# An antibody Fv against Tax1-binding protein 3

A tryptophan on a surface loop of Tax1-binding protein 3 marks the site this antibody faces. The site also takes in a second, highly charged loop and several strand residues. All effects on binding described here, like the structures themselves, come from a prediction model and not from laboratory measurement.

Target: MALSLPSRLRLLQGTQTTHLLSIPTHPQLAFYLCQQRVEIHKLRQGENLILGFSIGGGIDQDPSQNPFSEDKTDKGIYVTRVSEGGPAEIAGLQIGDKIMQVNGWDMTMVTHDQARKRLTKRSEEVVRLLVTRQSLQKAVQQSMLS

Starting antibody: VH: QVQLQESGPGLVKPSETLSLTCTVSGFSISDAAWHWVRQAPGKGLEWLGVITSDGDTKYNTPFTSRLTISVDTSKNQFSLKLSSVTAADTAVYYCAREYDTYFDHWGQGTLVTVSS VL: EIVLTQSPDFQSVTPKEKVTITCRASQSVSKYLHWYQQKPDQSPKLLIKHANQLVSGIPSRFSGSGSGTDFTLTINSLEAEDAATYYCQQGYDPPSTFGQGTKLEIK

The predicted pose of the binder on its target:
Amino acid sequence: MALSLPSRLRLLQGTQTTHLLSIPTHPQLAFYLCQQRVEIHKLRQGENLILGFSIGGGIDQDPSQNPFSEDKTDKGIYVTRVSEGGPAEIAGLQIGDKIMQVNGWDMTMVTHDQARKRLTKRSEEVVRLLVTRQSLQKAVQQSMLS
Amino acid sequence: QVQLQESGPGLVKPSETLSLTCTVSGFSISDAAWHWVRQAPGKGLEWLGVITSDGDTKYNTPFTSRLTISVDTSKNQFSLKLSSVTAADTAVYYCAREYDTYFDHWGQGTLVTVSS
Amino acid sequence: EIVLTQSPDFQSVTPKEKVTITCRASQSVSKYLHWYQQKPDQSPKLLIKHANQLVSGIPSRFSGSGSGTDFTLTINSLEAEDAATYYCQQGYDPPSTFGQGTKLEIK
Repeated sequence: MALSLPSRLRLLQGTQTTHLLSIPTHPQLAFYLCQQRVEIHKLRQGENLILGFSIGGGIDQDPSQNPFSEDKTDKGIYVTRVSEGGPAEIAGLQIGDKIMQVNGWDMTMVTHDQARKRLTKRSEEVVRLLVTRQSLQKAVQQSMLS
Repeated sequence: QVQLQESGPGLVKPSETLSLTCTVSGFSISDAAWHWVRQAPGKGLEWLGVITSDGDTKYNTPFTSRLTISVDTSKNQFSLKLSSVTAADTAVYYCAREYDTYFDHWGQGTLVTVSS
Repeated sequence: EIVLTQSPDFQSVTPKEKVTITCRASQSVSKYLHWYQQKPDQSPKLLIKHANQLVSGIPSRFSGSGSGTDFTLTINSLEAEDAATYYCQQGYDPPSTFGQGTKLEIK
């Protein structure tokens, strides 16, 4: 089973802690999950509120179709596309982010359509996401951010 | 014009279930989160709970064992049931719409008295 | 649960004077703190949303300020019609919560 991963790490500005890397004898890139808070201010175009990203996943979807997760049984909601220059990009959302909460509501055990509805309410111009993000990291650091 | 209107019995006997319905007009109930808030005579506002159109709920901690909030999207309504009521549950009950974390529309409120 | 504490509980004020009401949150609510006015036998009425944004149709004598944990509602030149009870409410995290209220009376 071959995993090919570009060695790109993206850090959110402001409050992120990046863990140091060390190279083991047989180099294998290690990943850890970091929680990030992302606040997206939707773009109003008439009566439409534009987010600027797309999602995959849901408990009603085939979890093996998630190209971003090491756990191929993970039925969570993940980001599949972020529009260049759009609200989600401005807020720091990244492709592959797993959406854990939207405005305090759980997103870990929902269908795909439920997730879409929670993100696209016409009464919400702002969505506050809690996401987990896979970070490339090294063996000396074992703790995960809470 | 978004409008909310509470309805239900104004008198409920102790130990019985208080049941109220909020009818929403001018806006699809599936497009927002909907709240119940109450106010005992001479007291402040007390948040009871919220429901989304998908049926997800959160309740204020003291009420988690007695409160049920439900939604009927086909009637554009949501409802409250509070079981095992006592005189302490006498209050004006309001329904409200959430917009971007604030309550921008409220019903007129309905007084429910718990008395023998 | 986020507790909101208003101060004062009651204030008797003279028309045309400045009134200040505070709301302190037990933990940060960012800007998601809102102010309501309630007159006797009426539903609450939204005055200020997101800490400092005046709602359309509300007189400009009302203003709000603050972020995080400390918030203020100001009435710069009190009118007789402003006699009411005022509530802060946070919507940052469910469950939503209200302050205990501040009653204003006119001398």

Numbering runs sequentially along each chain rather than by an antibody scheme. Antibody residues are marked heavy or light, and all others belong to the target. Each candidate is made from the parent sequence, the best design up to that point.

## 1. Heavy T52P

Heavy T52, in CDR-H2, rests against the target's tryptophan, W105. What happens when it becomes proline?

Predicted affinity is far lower, and the parent sequence stays. The complex cannot be placed with confidence, so any explanation is an inference. Proline removes a hydroxyl and a backbone NH and restricts the chain, which may distort the loop beside W105.

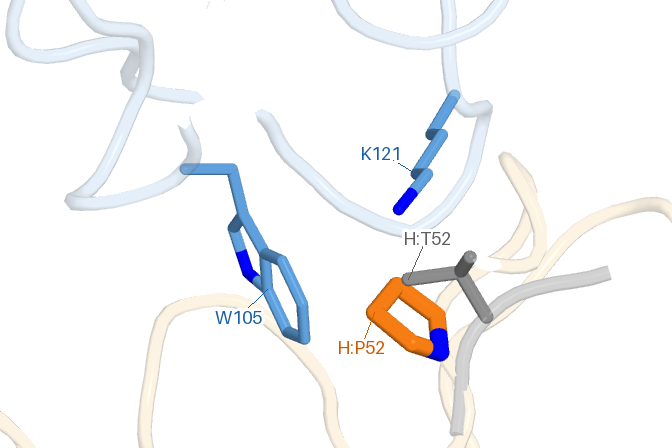
Heavy T52P is overlaid on the parent's pose near W105 and K121, with the old side chain gray, the new one orange and target residues blue. Dashes in these pictures mark polar contacts in a single prediction; the text goes by what most predictions agree on, which may be fewer bonds.

## 2. Light Y32N

In CDR-L1, light Y32 hydrogen-bonds to E39 and lies against R128, both on target strands. How does asparagine compare?

This candidate is predicted to bind much more weakly and is set aside. No reliable arrangement emerges. Asparagine can form hydrogen bonds, but it is probably too short to reach E39 and offers R128 no aromatic face.

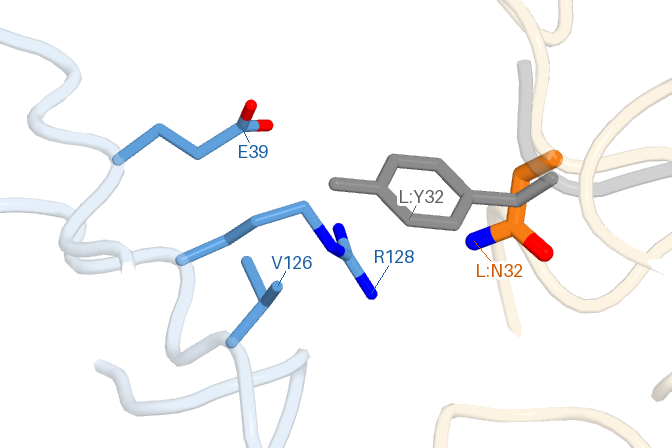
Light Y32N is laid onto the parent's pose beside E39, V126 and R128.

## 3. Heavy D31S and Y99D

Heavy D31, in CDR-H1, forms a salt bridge with R122, and its backbone hydrogen-bonds to S123. Heavy Y99, in CDR-H3, hydrogen-bonds to R44 and E125 while leaning on S123 and E125. What follows from changing them to serine and aspartate, respectively?

The pair is predicted to diminish binding sharply and is dropped. The binding geometry is uncertain. Serine gives up the charge that paired with R122, and aspartate may be repelled by E125, but their effects cannot be separated.

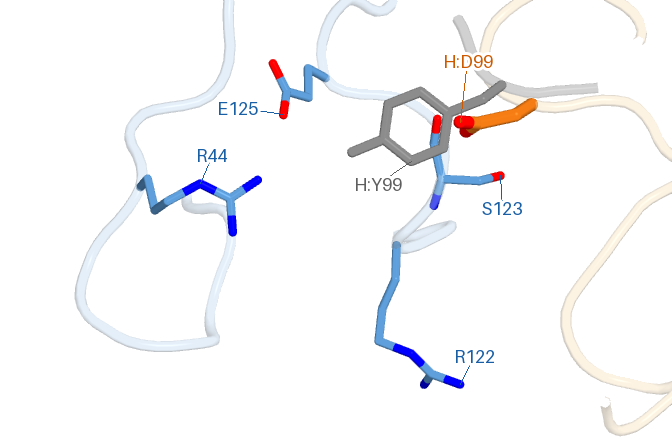
Heavy Y99D is shown with R44, R122, S123 and E125.

## 4. Heavy T52M

Heavy T52 meets W105 with a short, branched side chain. What does a long, flexible methionine do there?

It makes a far poorer predicted binder, so threonine remains. The model finds no dependable placement. Methionine often suits aromatic neighbors, so this result and the proline one suggest that shape matters more here than hydrophobicity.

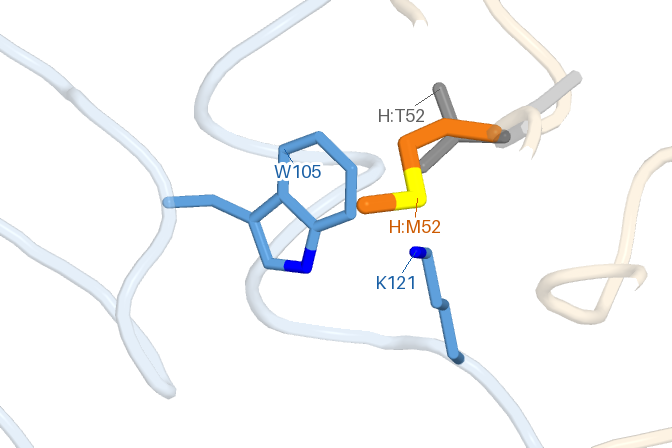
Heavy T52M is superimposed on the parent's pose near W105 and K121.

## 5. Heavy D31E and Y99N

Glutamate lengthens heavy D31, the partner of R122, while asparagine replaces the heavy Y99 side chain that touches R44, S123 and E125. How does this combination fare?

Predicted affinity is lower, and neither mutation is kept. The new contacts are too uncertain to read. The longer acid may meet R122 at an awkward angle, or asparagine may cover too little of the charged loop.

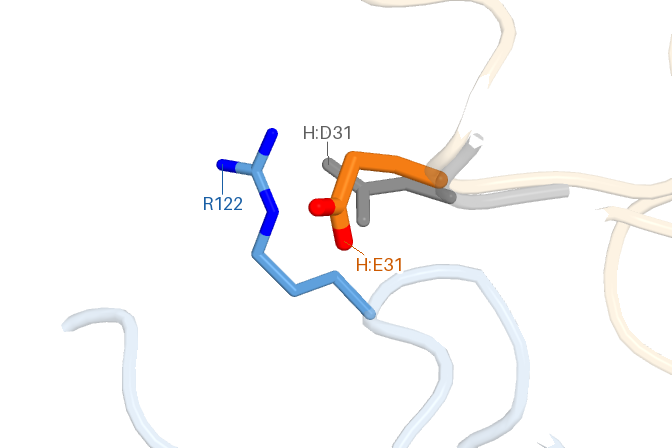
Heavy D31E is placed on the parent's pose beside R122.

## 6. Heavy T52F and D56A

Heavy T52 and heavy D56 both touch W105 from CDR-H2, and the aspartate also forms a salt bridge with R118. What if they become phenylalanine and alanine?

The antibody is predicted to bind far more weakly, and the parent sequence stands. There is no trustworthy structure to inspect. Phenylalanine may crowd W105, as suspected for methionine, while alanine cannot pair with R118. Either change could be responsible.

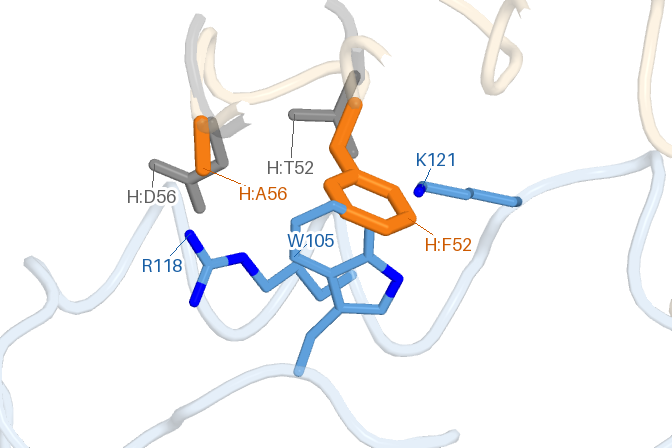
Heavy T52F and D56A are overlaid on the parent's pose with W105, R118 and K121.

## 7. Heavy K58Y and Y99N

Heavy K58, in CDR-H2, lies along W105 and hydrogen-bonds to the backbone of G104. Heavy Y99 contacts R44, S123 and E125. What comes of tyrosine at the first position and asparagine at the second?

The result is a much poorer predicted binder, which is discarded. Its position on the target is unresolved. Tyrosine may be too rigid to copy lysine's reach to G104, though the loss of the heavy Y99 ring could also contribute.

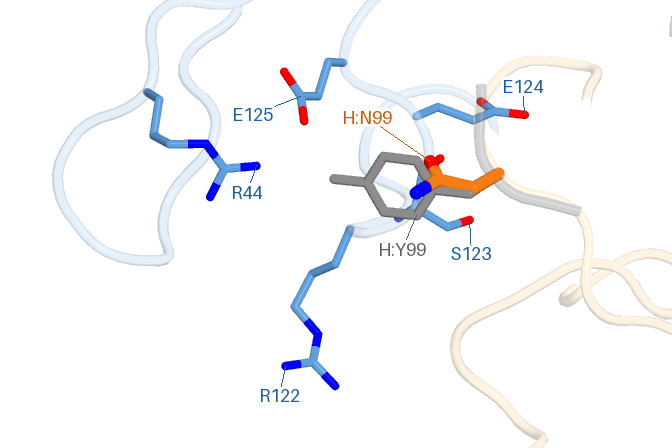
Heavy Y99N is laid onto the parent's pose among R44, R122, S123, E124 and E125.

## 8. Heavy D56S and T57V

Heavy D56 contacts W105 and R118, whereas its neighbor heavy T57 only grazes W105. How do serine and valine, in that order, affect binding?

Predicted affinity is much lower, so both are left behind. The prediction does not settle on a clear complex. Both candidates that remove the heavy D56 charge fare badly, which fits a role for it, but each carries a second mutation.

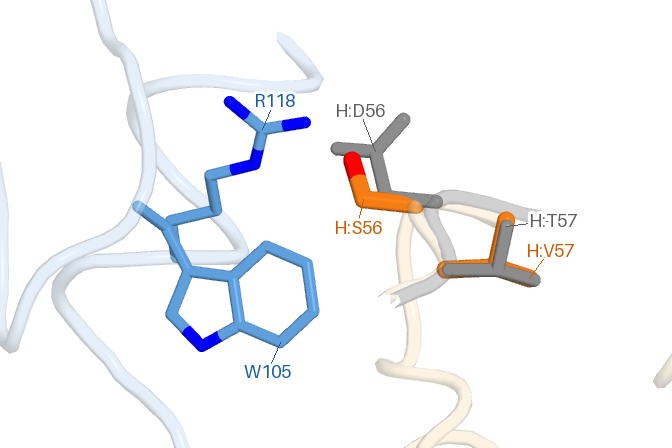
Heavy D56S and T57V are superimposed on the parent's pose near W105 and R118.

## 9. Light P94F

Light P94, in CDR-L3, makes only glancing contact with N103 and G104. What does phenylalanine change?

This candidate is predicted to bind more tightly and becomes the parent sequence. Light F94 rests against G104 and W105. The larger ring probably covers surface that proline could not reach, so the light chain now joins the heavy chain around the tryptophan.

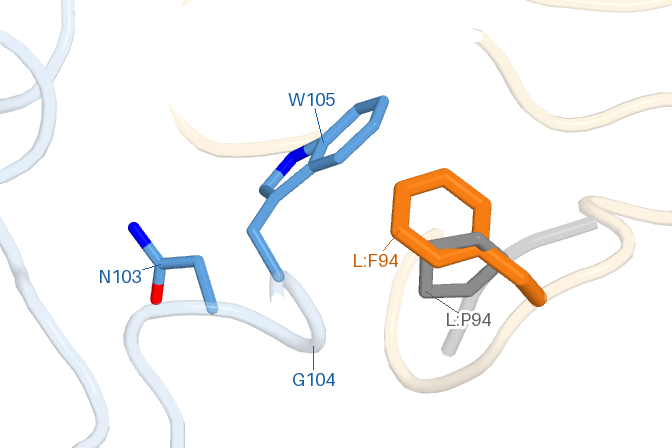
Light P94F is shown with N103, G104 and W105.

## 10. Heavy K58V and D100H

Heavy K58 touches G104 and W105. Heavy D100, in CDR-H3, sits against E124 and E125, close to the latter's like charge, and hydrogen-bonds to the backbone of S123, E125 and V126. What happens with valine for the lysine and histidine for the aspartate?

Together they are predicted to diminish binding greatly, and neither is adopted. No convincing bound arrangement appears. Valine's side chain cannot hydrogen-bond to G104, and histidine may fit the target backbone poorly. Any relief from charge repulsion seems to be outweighed.

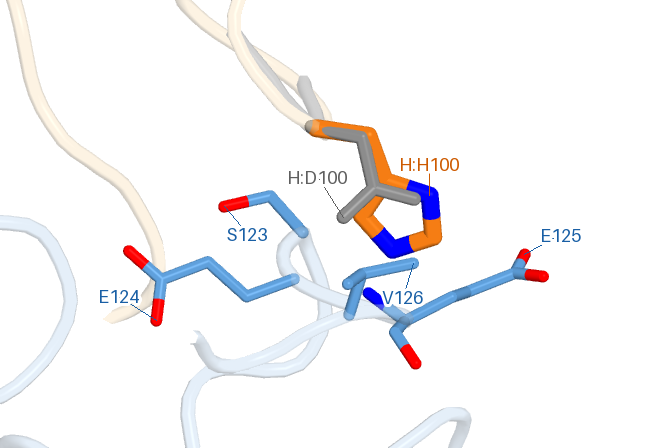
Heavy D100H is placed on the parent's pose beside S123, E124, E125 and V126.

## 11. Heavy K58E

Here heavy K58, with its contacts to G104 and W105, changes alone. What is the effect of reversing its charge?

With glutamate, predicted affinity is far lower, and lysine stays. Although the geometry is uncertain, a charged glutamate cannot donate a hydrogen bond to a backbone carbonyl. A need for lysine's long chain and terminal amine would also fit the tyrosine and valine candidates.

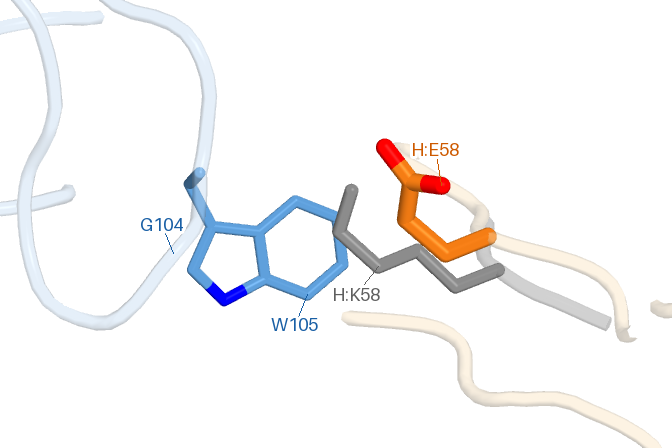
Heavy K58E appears next to G104 and W105.

## 12. Heavy A32H

Heavy A32, in CDR-H1, just brushes S123. How does the larger histidine compare?

It gives a better predicted binder and joins light F94 in the parent sequence. Heavy H32 presses against S123, and this fuller contact plausibly explains the gain. Elsewhere, light Y92 in CDR-L3 regains packing against R128, while heavy D31 loses a backbone-to-backbone hydrogen bond with S123.

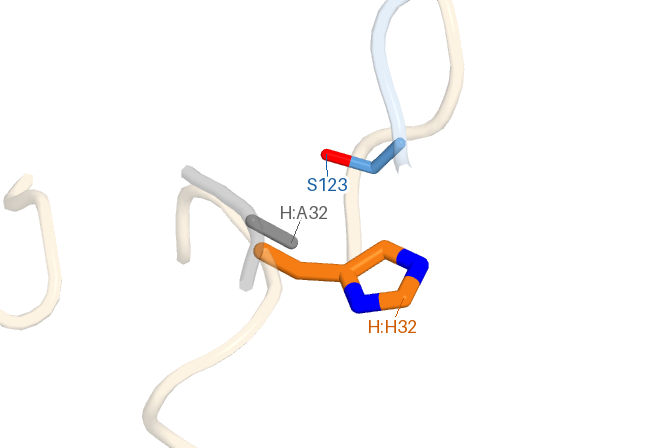
Heavy A32H is shown beside S123.

## 13. Heavy Y99V

In the current parent sequence, heavy Y99 lies against S123 and E125 and hydrogen-bonds to E125. What does valine do in its place?

The candidate is predicted to bind more weakly, so tyrosine is retained. Heavy V99 makes no lasting target contact. Neighboring heavy D100 also loses its packing with E124 and its hydrogen bonds to the backbone of S123 and E125.

New contacts form between heavy D31 and S123, heavy D54 and K121, and light Y92 and R37, but they apparently do not compensate. Tyrosine probably both grips the charged loop and positions its neighbor, consistent with the aspartate and asparagine candidates.

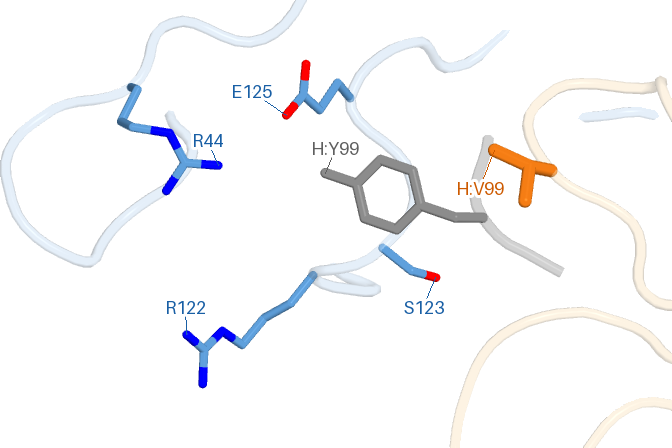
Heavy Y99V is drawn with R44, R122, S123 and E125.

## 14. Heavy A33D and E98Q

Heavy A33, in CDR-H1, has no consistent target contact, and heavy E98, in CDR-H3, only skims S123. What follows from adding a negative charge at the first and removing one at the second?

The pair is predicted to boost binding and is carried forward. Heavy D33 forms a salt bridge with K121, although it lies near the like-charged E124. Heavy Q98 lightly touches S123 and E124, and heavy D100 loses its packing with E124. The gain may reflect the salt bridge, the removal of an acid near the loop's glutamates, or both, since neither mutation is tested alone.

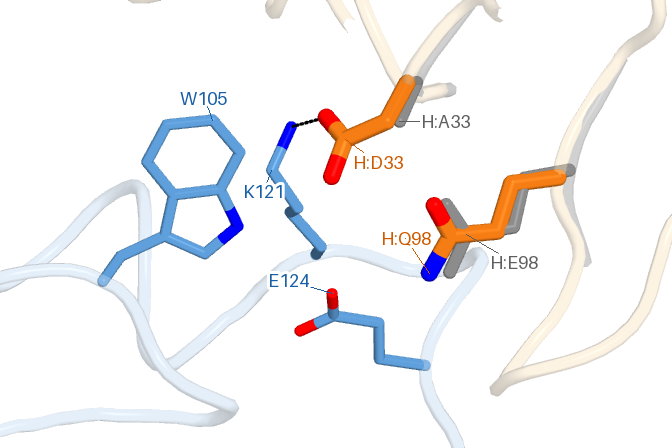
Heavy A33D and E98Q are shown with W105, K121 and E124.

## What this target wants from a binder

Candidate 14 is the best overall, combining light P94F with heavy A32H, A33D and E98Q. Its predicted affinity is far higher than that of the starting antibody, and its interface is modelled with confidence.

Final antibody: VH: QVQLQESGPGLVKPSETLSLTCTVSGFSISDHDWHWVRQAPGKGLEWLGVITSDGDTKYNTPFTSRLTISVDTSKNQFSLKLSSVTAADTAVYYCARQYDTYFDHWGQGTLVTVSS VL: EIVLTQSPDFQSVTPKEKVTITCRASQSVSKYLHWYQQKPDQSPKLLIKHANQLVSGIPSRFSGSGSGTDFTLTINSLEAEDAATYYCQQGYDFPSTFGQGTKLEIK

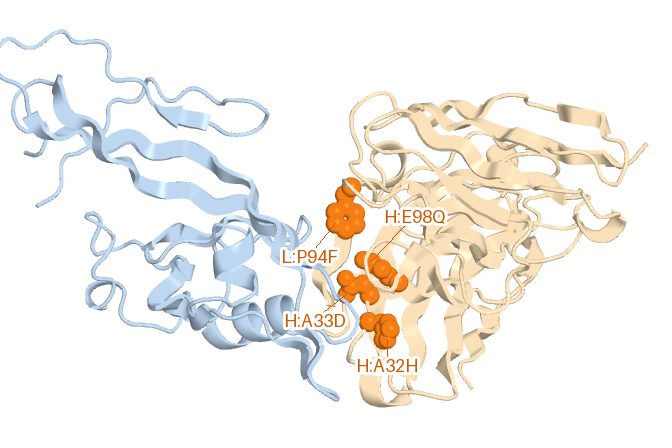
The whole final complex is shown with the target pale blue, the antibody pale orange and side chains that differ from the start as orange spheres.

Around W105, the predictions favor close packing from compact heavy V50, T52 and D56, an aromatic ring at light F94, and the long heavy K58 reaching the backbone of G104.

Along the charged loop, they favor rings at heavy H32 and Y99 against S123, with the short heavy D100 hydrogen-bonding to the target backbone. An acid at heavy D33 facing K121 is favored in combination with neutral heavy Q98. On the strands, the tyrosines light Y32 and Y92 lie against R128, and the former also hydrogen-bonds to E39.

The predictions argue against proline or bulky residues in place of heavy T52, an acid in place of heavy K58, and small replacements for light Y32 or heavy Y99. They favor keeping established contacts and adding new ones from positions that scarcely reach the target.